Designing an antibody Fv against an anti-sigma factor antagonist

The target is an anti-sigma factor antagonist from Acidobacteriota: MRARAMQASVRQSGNATIVDVVGDIDLENSPRLRKTLLEALRQAPRVIVNLQQVGYIDSSGIASLVEGLKESQTRKTRFILFGLSKAAREVFRLTRLIHVFEVYETEEQALAA

The starting Fv, with its heavy chain (HC) and light chain (LC) each numbered sequentially: VH: QVQLQESGPGLVKPSETLSLTCTVSGSSSRYDLDHWVRQPPGKGLEGLGVIGAGGSKGYNSALMSRVTISKDNSKSQVSLKMSSLTAADTAVYYCAREENGTGMDVWGQGTTVTVSS VL: DIQMTQSPSSLSASLGDRVTISCSASQGIYVFLNWYQQKPDGTVKLLIYYADLLLSGVPSRFSGSGSGTDYTLTISSLQPEDIATYYCQQSLYHPDTFGGGTKLEIK

Predicted structure:
């Protein structure tokens, strides 16, 4: 039995909903992440995804984030990421997603945006 | 270096189930994805599905009712089963590995499967 | 599933020519686009990933470009060993899907 791959939990901070993600995001768990993100986006004007405790994200995980971005554009809500690991940030840079998403280093920065 | 080799029957009858095995040699990571891809004679490459190290799967929607992909990490094997075969399933079948999100960078040699009476 | 439309389906060119192959996705794939070469003996290898990054060992005459839904593979000066069929493939949304292929011949 491998260690727990991913947990996602939801909390409130002011008018923002924060989704805290812990662990790697991969083909196995990205559908659950996608559902969590879409539900949060339906219910809050600002959704912030905490990726500080995510070590790895593959294309499945990135697809879930892209689906969240698309939903946020449809709903005119804010969809903000913070805490990308060095490896994840490099993928975002290579694919130019760093310019497509609203990304910060810390929760404080994301909340102040 | 990672190497993949497909094995299984070359000739199968209509209505039967195809069983193929991809044996992986070399090191693996939990981030690897393993794919089955086929190519009918004179036609292009068609993805059948993908499996991750933990067993999560994605299937080609046109084939998902007939296709099962599984993985046995203790034997370093990835398996394909395809039921209800017809002549249209005659193809070369490849397994391929996607390492660390770089695309399918390791391919097997392919195995030819003929579906005939 | 994401549909990948590749053109032309076949093409004949002279040695030294610049060759361009196009690939279009049914929705945006954010440069998660790979190019593969299949030799006549059936051998498949990855050439380019993330639309424009050459895999180590791939000759520099190969290049990729594009964004959104539209992508291009270019061979700057065609060589005899480039006789092959070329496939694009999107890798953002599983199941991964391939273009229909472009068969390249030397005339």
């Amino acid at each position: 039995m491998r260690a727990r791959a991913m947990q996602a939990s939801v909390r409130q901070s002011g008018n923002a909903t924060i989704v805290d993600v812990v662990g790697d995001i991969d083909l196995e768990n990205s559908p659950r992440l996608r559902k969590t993100l879409l539900e949060a986006l339906r219910q809050a004007p600002r959704v912030i995804v905490n990726l500080q405790q995510v070590g790895y994200i593959d294309s499945s995980g990135i697809a879930s984030l892209v689906e969240g971005l698309k939903e946020s554009q449809t709903r005119k809500t804010r969809f903000i990421l913070f805490g990308l690991s060095k490896a994840a940030r490099e993928v975002f840079r290579l694919t130019r997603l760093i310019h497509v998403f609203e990304v910060y280093e810390t929760e404080e920065q994301a909340l102040a945006a | 270096q990672v190497q993949l080799q497909e094995s299984g029957p070359g000739l199968v009858k209509p209505s039967e189930t195809l069983s193929l095995t991809c044996t992986v040699s070399g090191s693996s990571s939990r981030y690897d994805l393993d794919h089955w891809v086929r190519q009918p004679p004179g036609k292009g490459l068609e993805g059948l599905g993908v499996i991750g190290a933990g067993g999560s799967k994605g299937y080609n929607s046109a084939l998902m009712s007939r296709v099962t992909i599984s993985k046995d990490n203790s034997k370093s094997q990835v398996s394909l089963k395809m039921s209800s075969l017809t002549a249209a399933d005659t193809a070369v079948y490849y397994c391929a590995r996607e390492e660390n999100g770089t695309g399918m960078d390791v391919w097997g040699q392919g195995t030819t499967v003929t579906v005939s009476s | 599933d994401i549909q990948m439309t590749q053109s032309p389906s076949s093409l004949s060119a002279s040695l030294g020519d610049r060759v361009t192959i196009s690939c279009s996705a049914s929705q945006g794939i954010y440069v998660f686009l790979n190019w593969y070469q299949q030799k006549p003996d059936g051998t498949v290898k990855l050439l380019i990933y993330y639309a424009d990054l050459l895999l180590s060992g791939v000759p520099s005459r190969f290049s990729g470009s594009g964004s959104g839904t539209d992508y291009t593979l270019t061979i700057s000066s065609l060589q005899p060993e480039d006789i092959a069929t070329y496939y694009c493939q999107q890798s953002l949304y599983h199941p991964d899907t391939f273009g229909g292929g472009t068969k390249l011949e030397i005339k």

All structures and outcomes here are computed predictions, not measurements.

Is predicted binding lower or higher after L to F at LC position 92? Lower. Neither version settles into a reliable pose on the target, so no contacts explain why the aromatic ring fares worse than leucine. The starting Fv remains the working design, the one on which the next mutant is built.

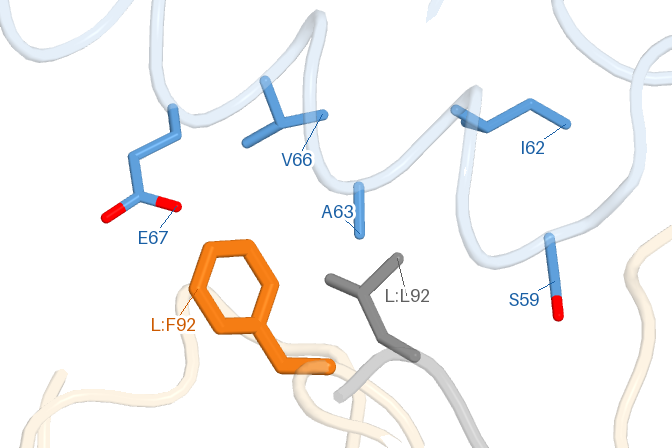
L to F at LC position 92 beside target S59, I62, A63, V66 and E67, with the old side chain gray, the new one orange and target residues blue. Throughout, dashed lines are the polar contacts of just the one model drawn; the text goes by what most predictions agree on, which may be fewer bonds.

Suppose someone swaps S for H at HC position 56: would that be an upgrade for binding? No, it is a predicted downgrade. Histidine is bulkier than serine, but the Fv's placement is uncertain both before and after, so the cause is unclear. Serine stays.

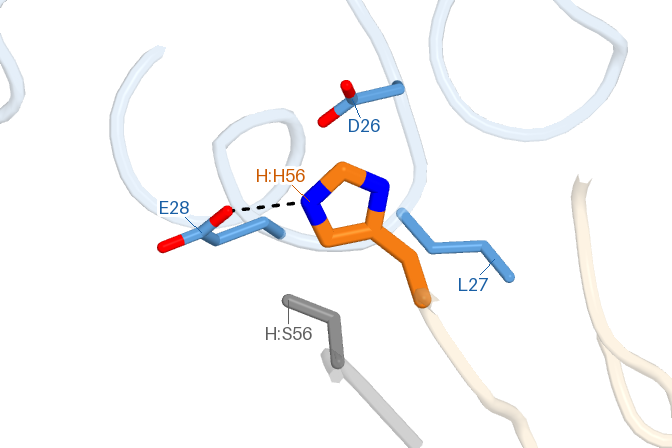
S to H at HC position 56, with target D26, L27 and E28.

What does L to K at LC position 53 do to binding? It greatly strengthens predicted binding, and this mutant becomes the working design. The Fv now takes a well-defined pose, with LC K53 against target L94. Lysine's hydrocarbon stem can lie along a leucine while its charged tip stays in water, which may suit this spot. Yet it also sits near the like charge of target R96, and the local contacts hardly explain so large a gain.

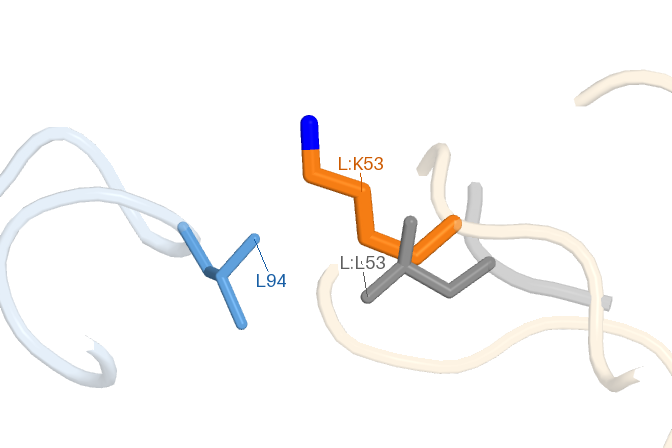
L to K at LC position 53, with target L94.

Does the mutant with V to I at LC position 31 show enhanced affinity over the working design? No, predicted affinity is sharply diminished, and valine stays. Both residues rest on target T95, but distant contacts change. HC Y31 leaves target D24 and meets target A87, HC L33 loses target L27, and HC R30 gains packing and a backbone hydrogen bond with target Y56. One extra carbon may be enough to nudge the whole Fv.

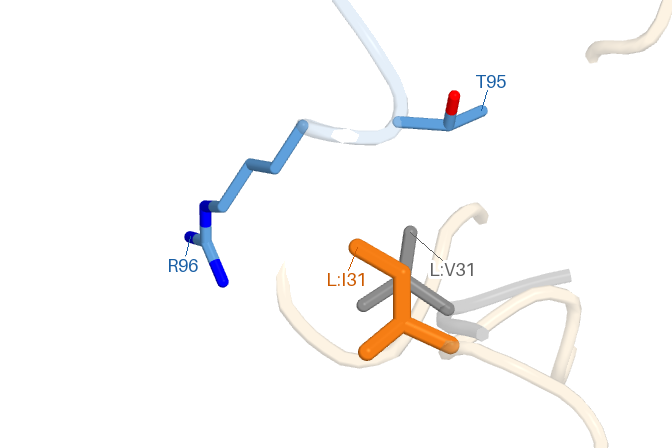
V to I at LC position 31, with target T95 and R96.

In your opinion, does S to I at HC position 56 push affinity up or down? Far down, in the prediction. This CDR-H2 serine lies against target L27 and E28 and hydrogen bonds to the backbone of E28, whereas isoleucine leaves no dependable pose. Its branched side chain cannot make that bond and is probably too big for the space. Serine is retained.

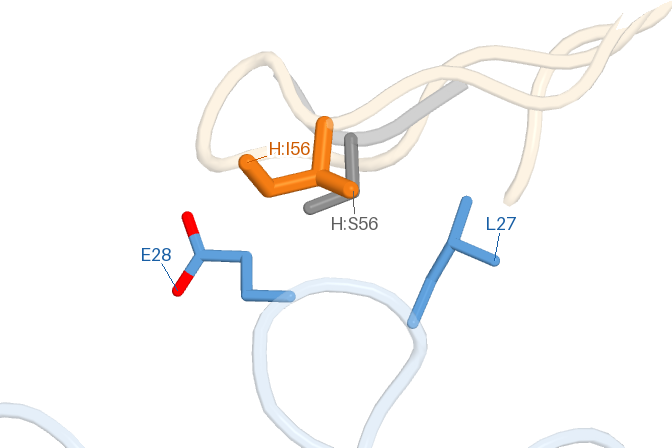
S to I at HC position 56, with target L27 and E28.

Is modelled binding lower or higher after G to K at HC position 54? Neither; it is essentially the same, so glycine stays. Glycine only grazes target E28, while lysine leans on it without forming a salt bridge. LC K53 also ceases to lie near target R96. Opposite charges side by side do not guarantee a gain.

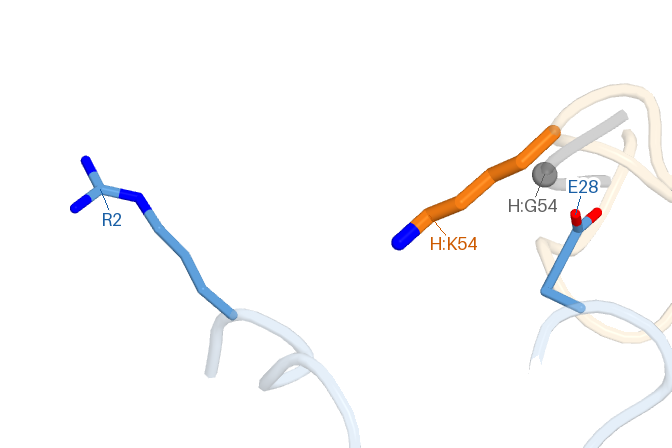
G to K at HC position 54, with target R2 and E28.

Suppose F becomes I at LC position 32: would that be an upgrade? No, it is a large downgrade in computed binding. This CDR-L1 phenylalanine nestles among target S59, I62, T95 and L97, and with isoleucine the Fv cannot be placed reliably. Being hydrophobic seems insufficient here; the broad ring, which is kept, probably spans the patch as isoleucine cannot.

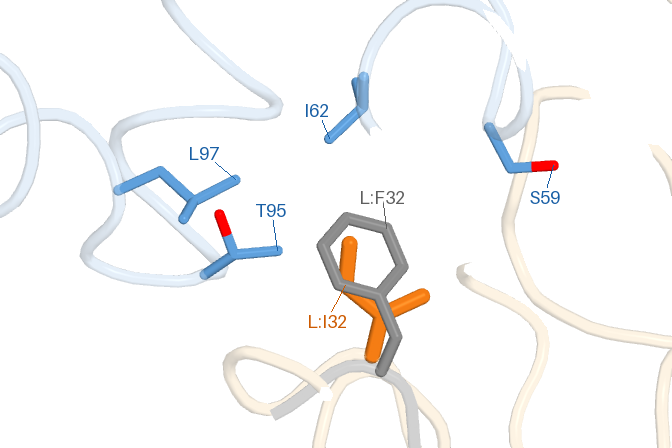
F to I at LC position 32, with target S59, I62, T95 and L97.

What does Y to K at HC position 31 do to binding? It strengthens predicted binding and joins the working design. Tyrosine touches target D24 and Y56 and hydrogen bonds to D24, while lysine keeps only the contact with Y56. A flexible, positive side chain can pair well with an aromatic ring, though the contacts alone do not account for the gain.

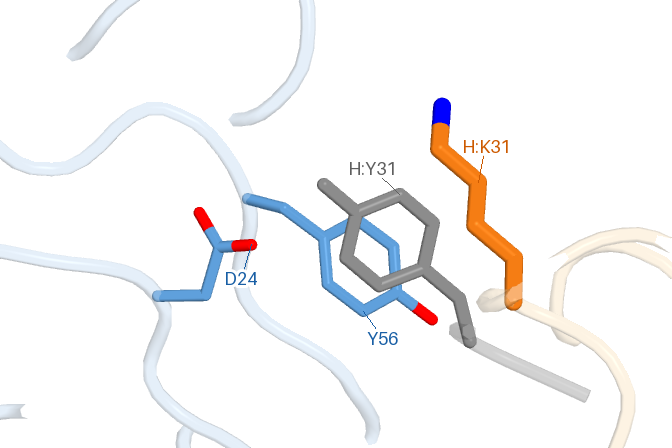
Y to K at HC position 31, with target D24 and Y56.

Does S to D at LC position 91 enhance affinity over the working design? No, expected affinity is much diminished, and serine stays. Both residues make a backbone hydrogen bond to target S59, so the contacts offer no explanation. One possibility is the cost of drawing a charged group out of water without a partner.

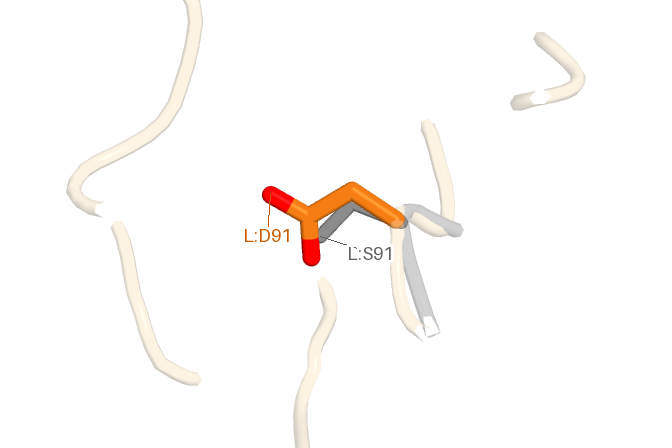
S to D at LC position 91, with no target residue near enough to draw.

Would you say that Y to F at LC position 30, together with Y to R at LC position 93, pushes affinity up or down? Steeply down, by prediction, so both tyrosines stay. LC Y30 covers target V66 and L97, while LC Y93 touches target A63 and hydrogen bonds to target E67. The mutant has no trustworthy pose. One replacement removes a hydroxyl and the other trades a ring for a charge, but their effects cannot be separated.

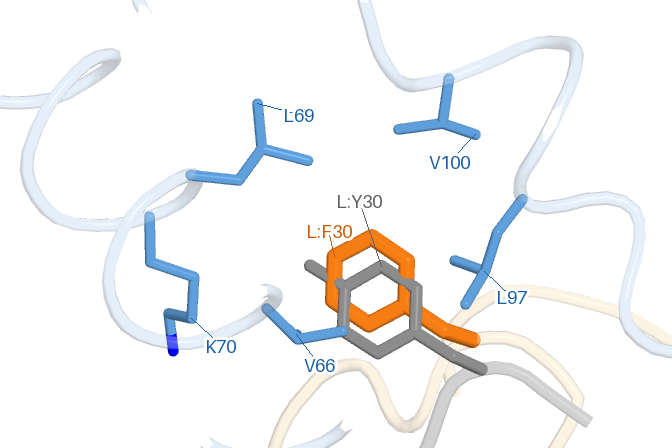
Y to F at LC position 30, with target V66, L69, K70, L97 and V100.

Is computed binding lower or higher after V to N at LC position 31 plus F to S at LC position 32? Lower, and neither is kept. LC N31 retains valine's contact with target T95 and adds target R96. LC S32 merely brushes T95, giving up the ring's contacts with target S59, I62 and L97. Losing the ring is a plausible cause, given the isoleucine result at position 32, but asparagine may contribute too.

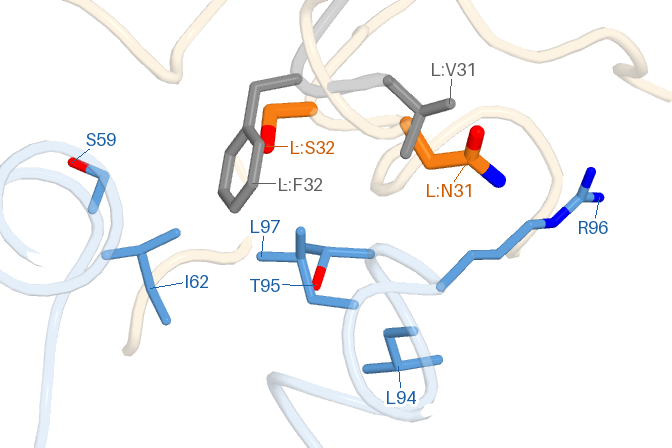
V to N at LC position 31 and F to S at LC position 32, with target S59, I62, L94, T95, R96 and L97.

Suppose someone combines R to Y at HC position 30 with S to A at HC position 56: would that be an upgrade for binding? Yes, a predicted upgrade, and both enter the working design. HC Y30 replaces arginine's salt bridge to target D24 with a hydrogen bond and also touches target M1. HC A56, like serine, fits against target L27 and E28, and it makes a backbone hydrogen bond to E28. This mutant alone cannot show which replacement helps.

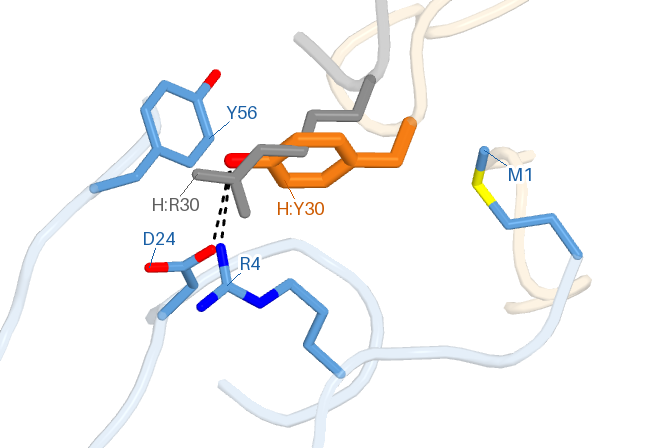
R to Y at HC position 30, with target M1, R4, D24 and Y56.

What does L to Y at HC position 33 do to binding? It strengthens modelled binding and is carried forward. Leucine touches only target L27. Tyrosine keeps that contact, reaches target D58, and hydrogen bonds to both D58 and the backbone of L27. LC H94 also gains a hydrogen bond to target S60. A ring with a polar tip seems well matched to a site where a leucine adjoins an aspartate.

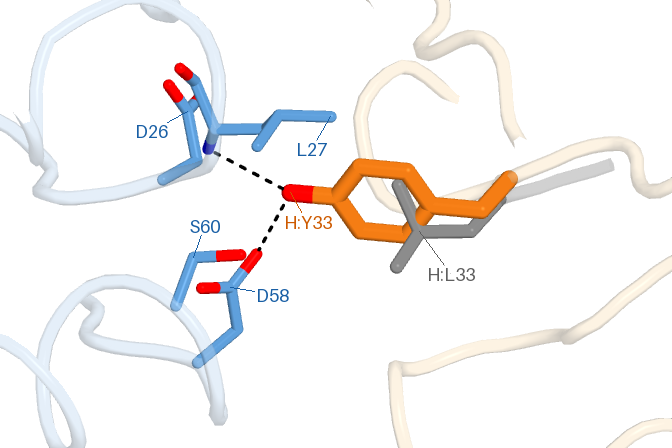
L to Y at HC position 33, with target D26, L27, D58 and S60.

Does the mutant with A to L at HC position 56 show enhanced affinity? No, predicted affinity is greatly diminished, and alanine stays. Where alanine sits snugly on target L27 and E28, leucine only skims E28 and the Fv shifts. HC Y33 loses its hold on target L27, and the backbone hydrogen bonds from HC positions 55 and 56 to target E28 vanish. With histidine and isoleucine also faring worse, this position appears to have room only for a small residue.

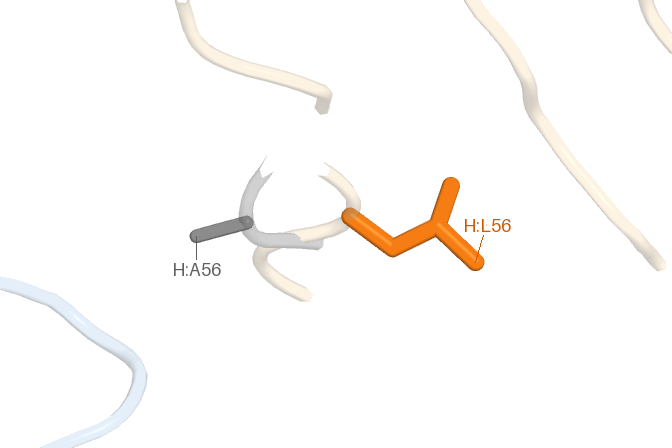
A to L at HC position 56, with the old binder overlaid on the new pose and no target residue near enough to draw.

In your view, does Y back to R at HC position 30 push affinity up or down? Neither direction, the prediction suggests, so tyrosine stays. In the working design it now rests on target R2, while arginine finds no lasting contact. This hints that alanine at HC position 56 supplied the earlier paired gain, although HC position 33 has changed in between.

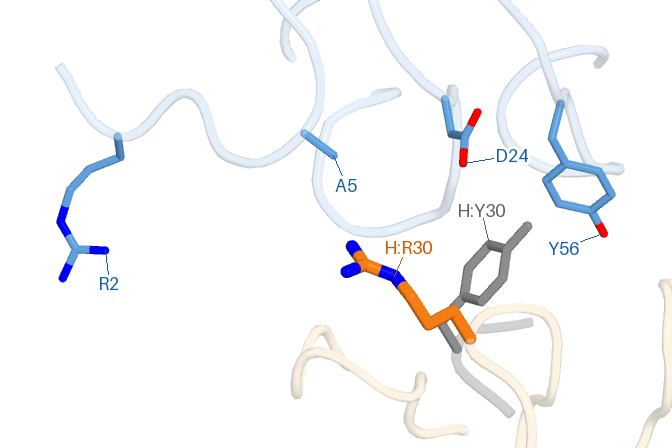
Y to R at HC position 30, with target R2, A5, D24 and Y56.

The best design overall carries LC K53 and HC Y30, K31, Y33 and A56. It has a confidently modelled interface and is predicted to bind far better than the start.

Its sequence is: VH: QVQLQESGPGLVKPSETLSLTCTVSGSSSYKDYDHWVRQPPGKGLEGLGVIGAGGAKGYNSALMSRVTISKDNSKSQVSLKMSSLTAADTAVYYCAREENGTGMDVWGQGTTVTVSS VL: DIQMTQSPSSLSASLGDRVTISCSASQGIYVFLNWYQQKPDGTVKLLIYYADKLLSGVPSRFSGSGSGTDYTLTISSLQPEDIATYYCQQSLYHPDTFGGGTKLEIK

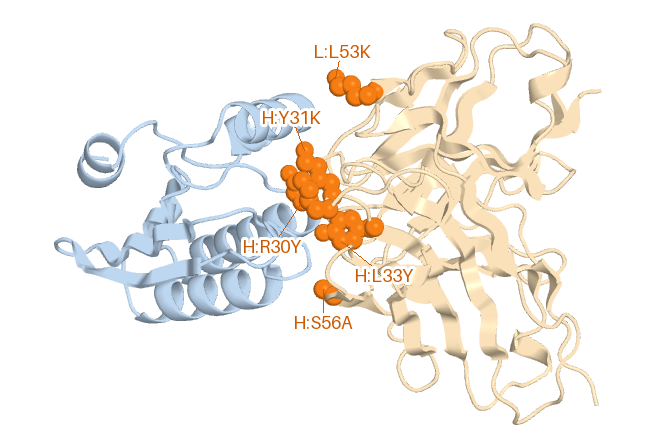
The whole final complex, with the target pale blue, the binder pale orange and side chains that differ from the start as orange spheres.

What, then, does this target want from a binder? Along its helices, the predictions favor aromatic side chains: LC F32 among target S59, I62, T95 and L97, LC Y30 on target V66, L97 and V100, and LC Y93 hydrogen bonding to target E67 and K70. They prefer lysine to leucine at LC position 53, beside target L94. Nearby, LC Y50 covers target L94 and T95 and LC D52 forms a salt bridge with target R96, though no mutant tests either.

At the target's loops, the predictions favor tyrosine at HC position 33 to link target L27 and D58, lysine at HC position 31 against target Y56, and a small residue at HC position 56, where the CDR-H2 backbone bonds to target E28. HC positions 30 and 54 tolerate the alternatives tried. The things to avoid are bulk at HC position 56, loss of the ring at LC position 32, isoleucine at LC position 31, aspartate at LC position 91, and the pairing of LC F30 with LC R93.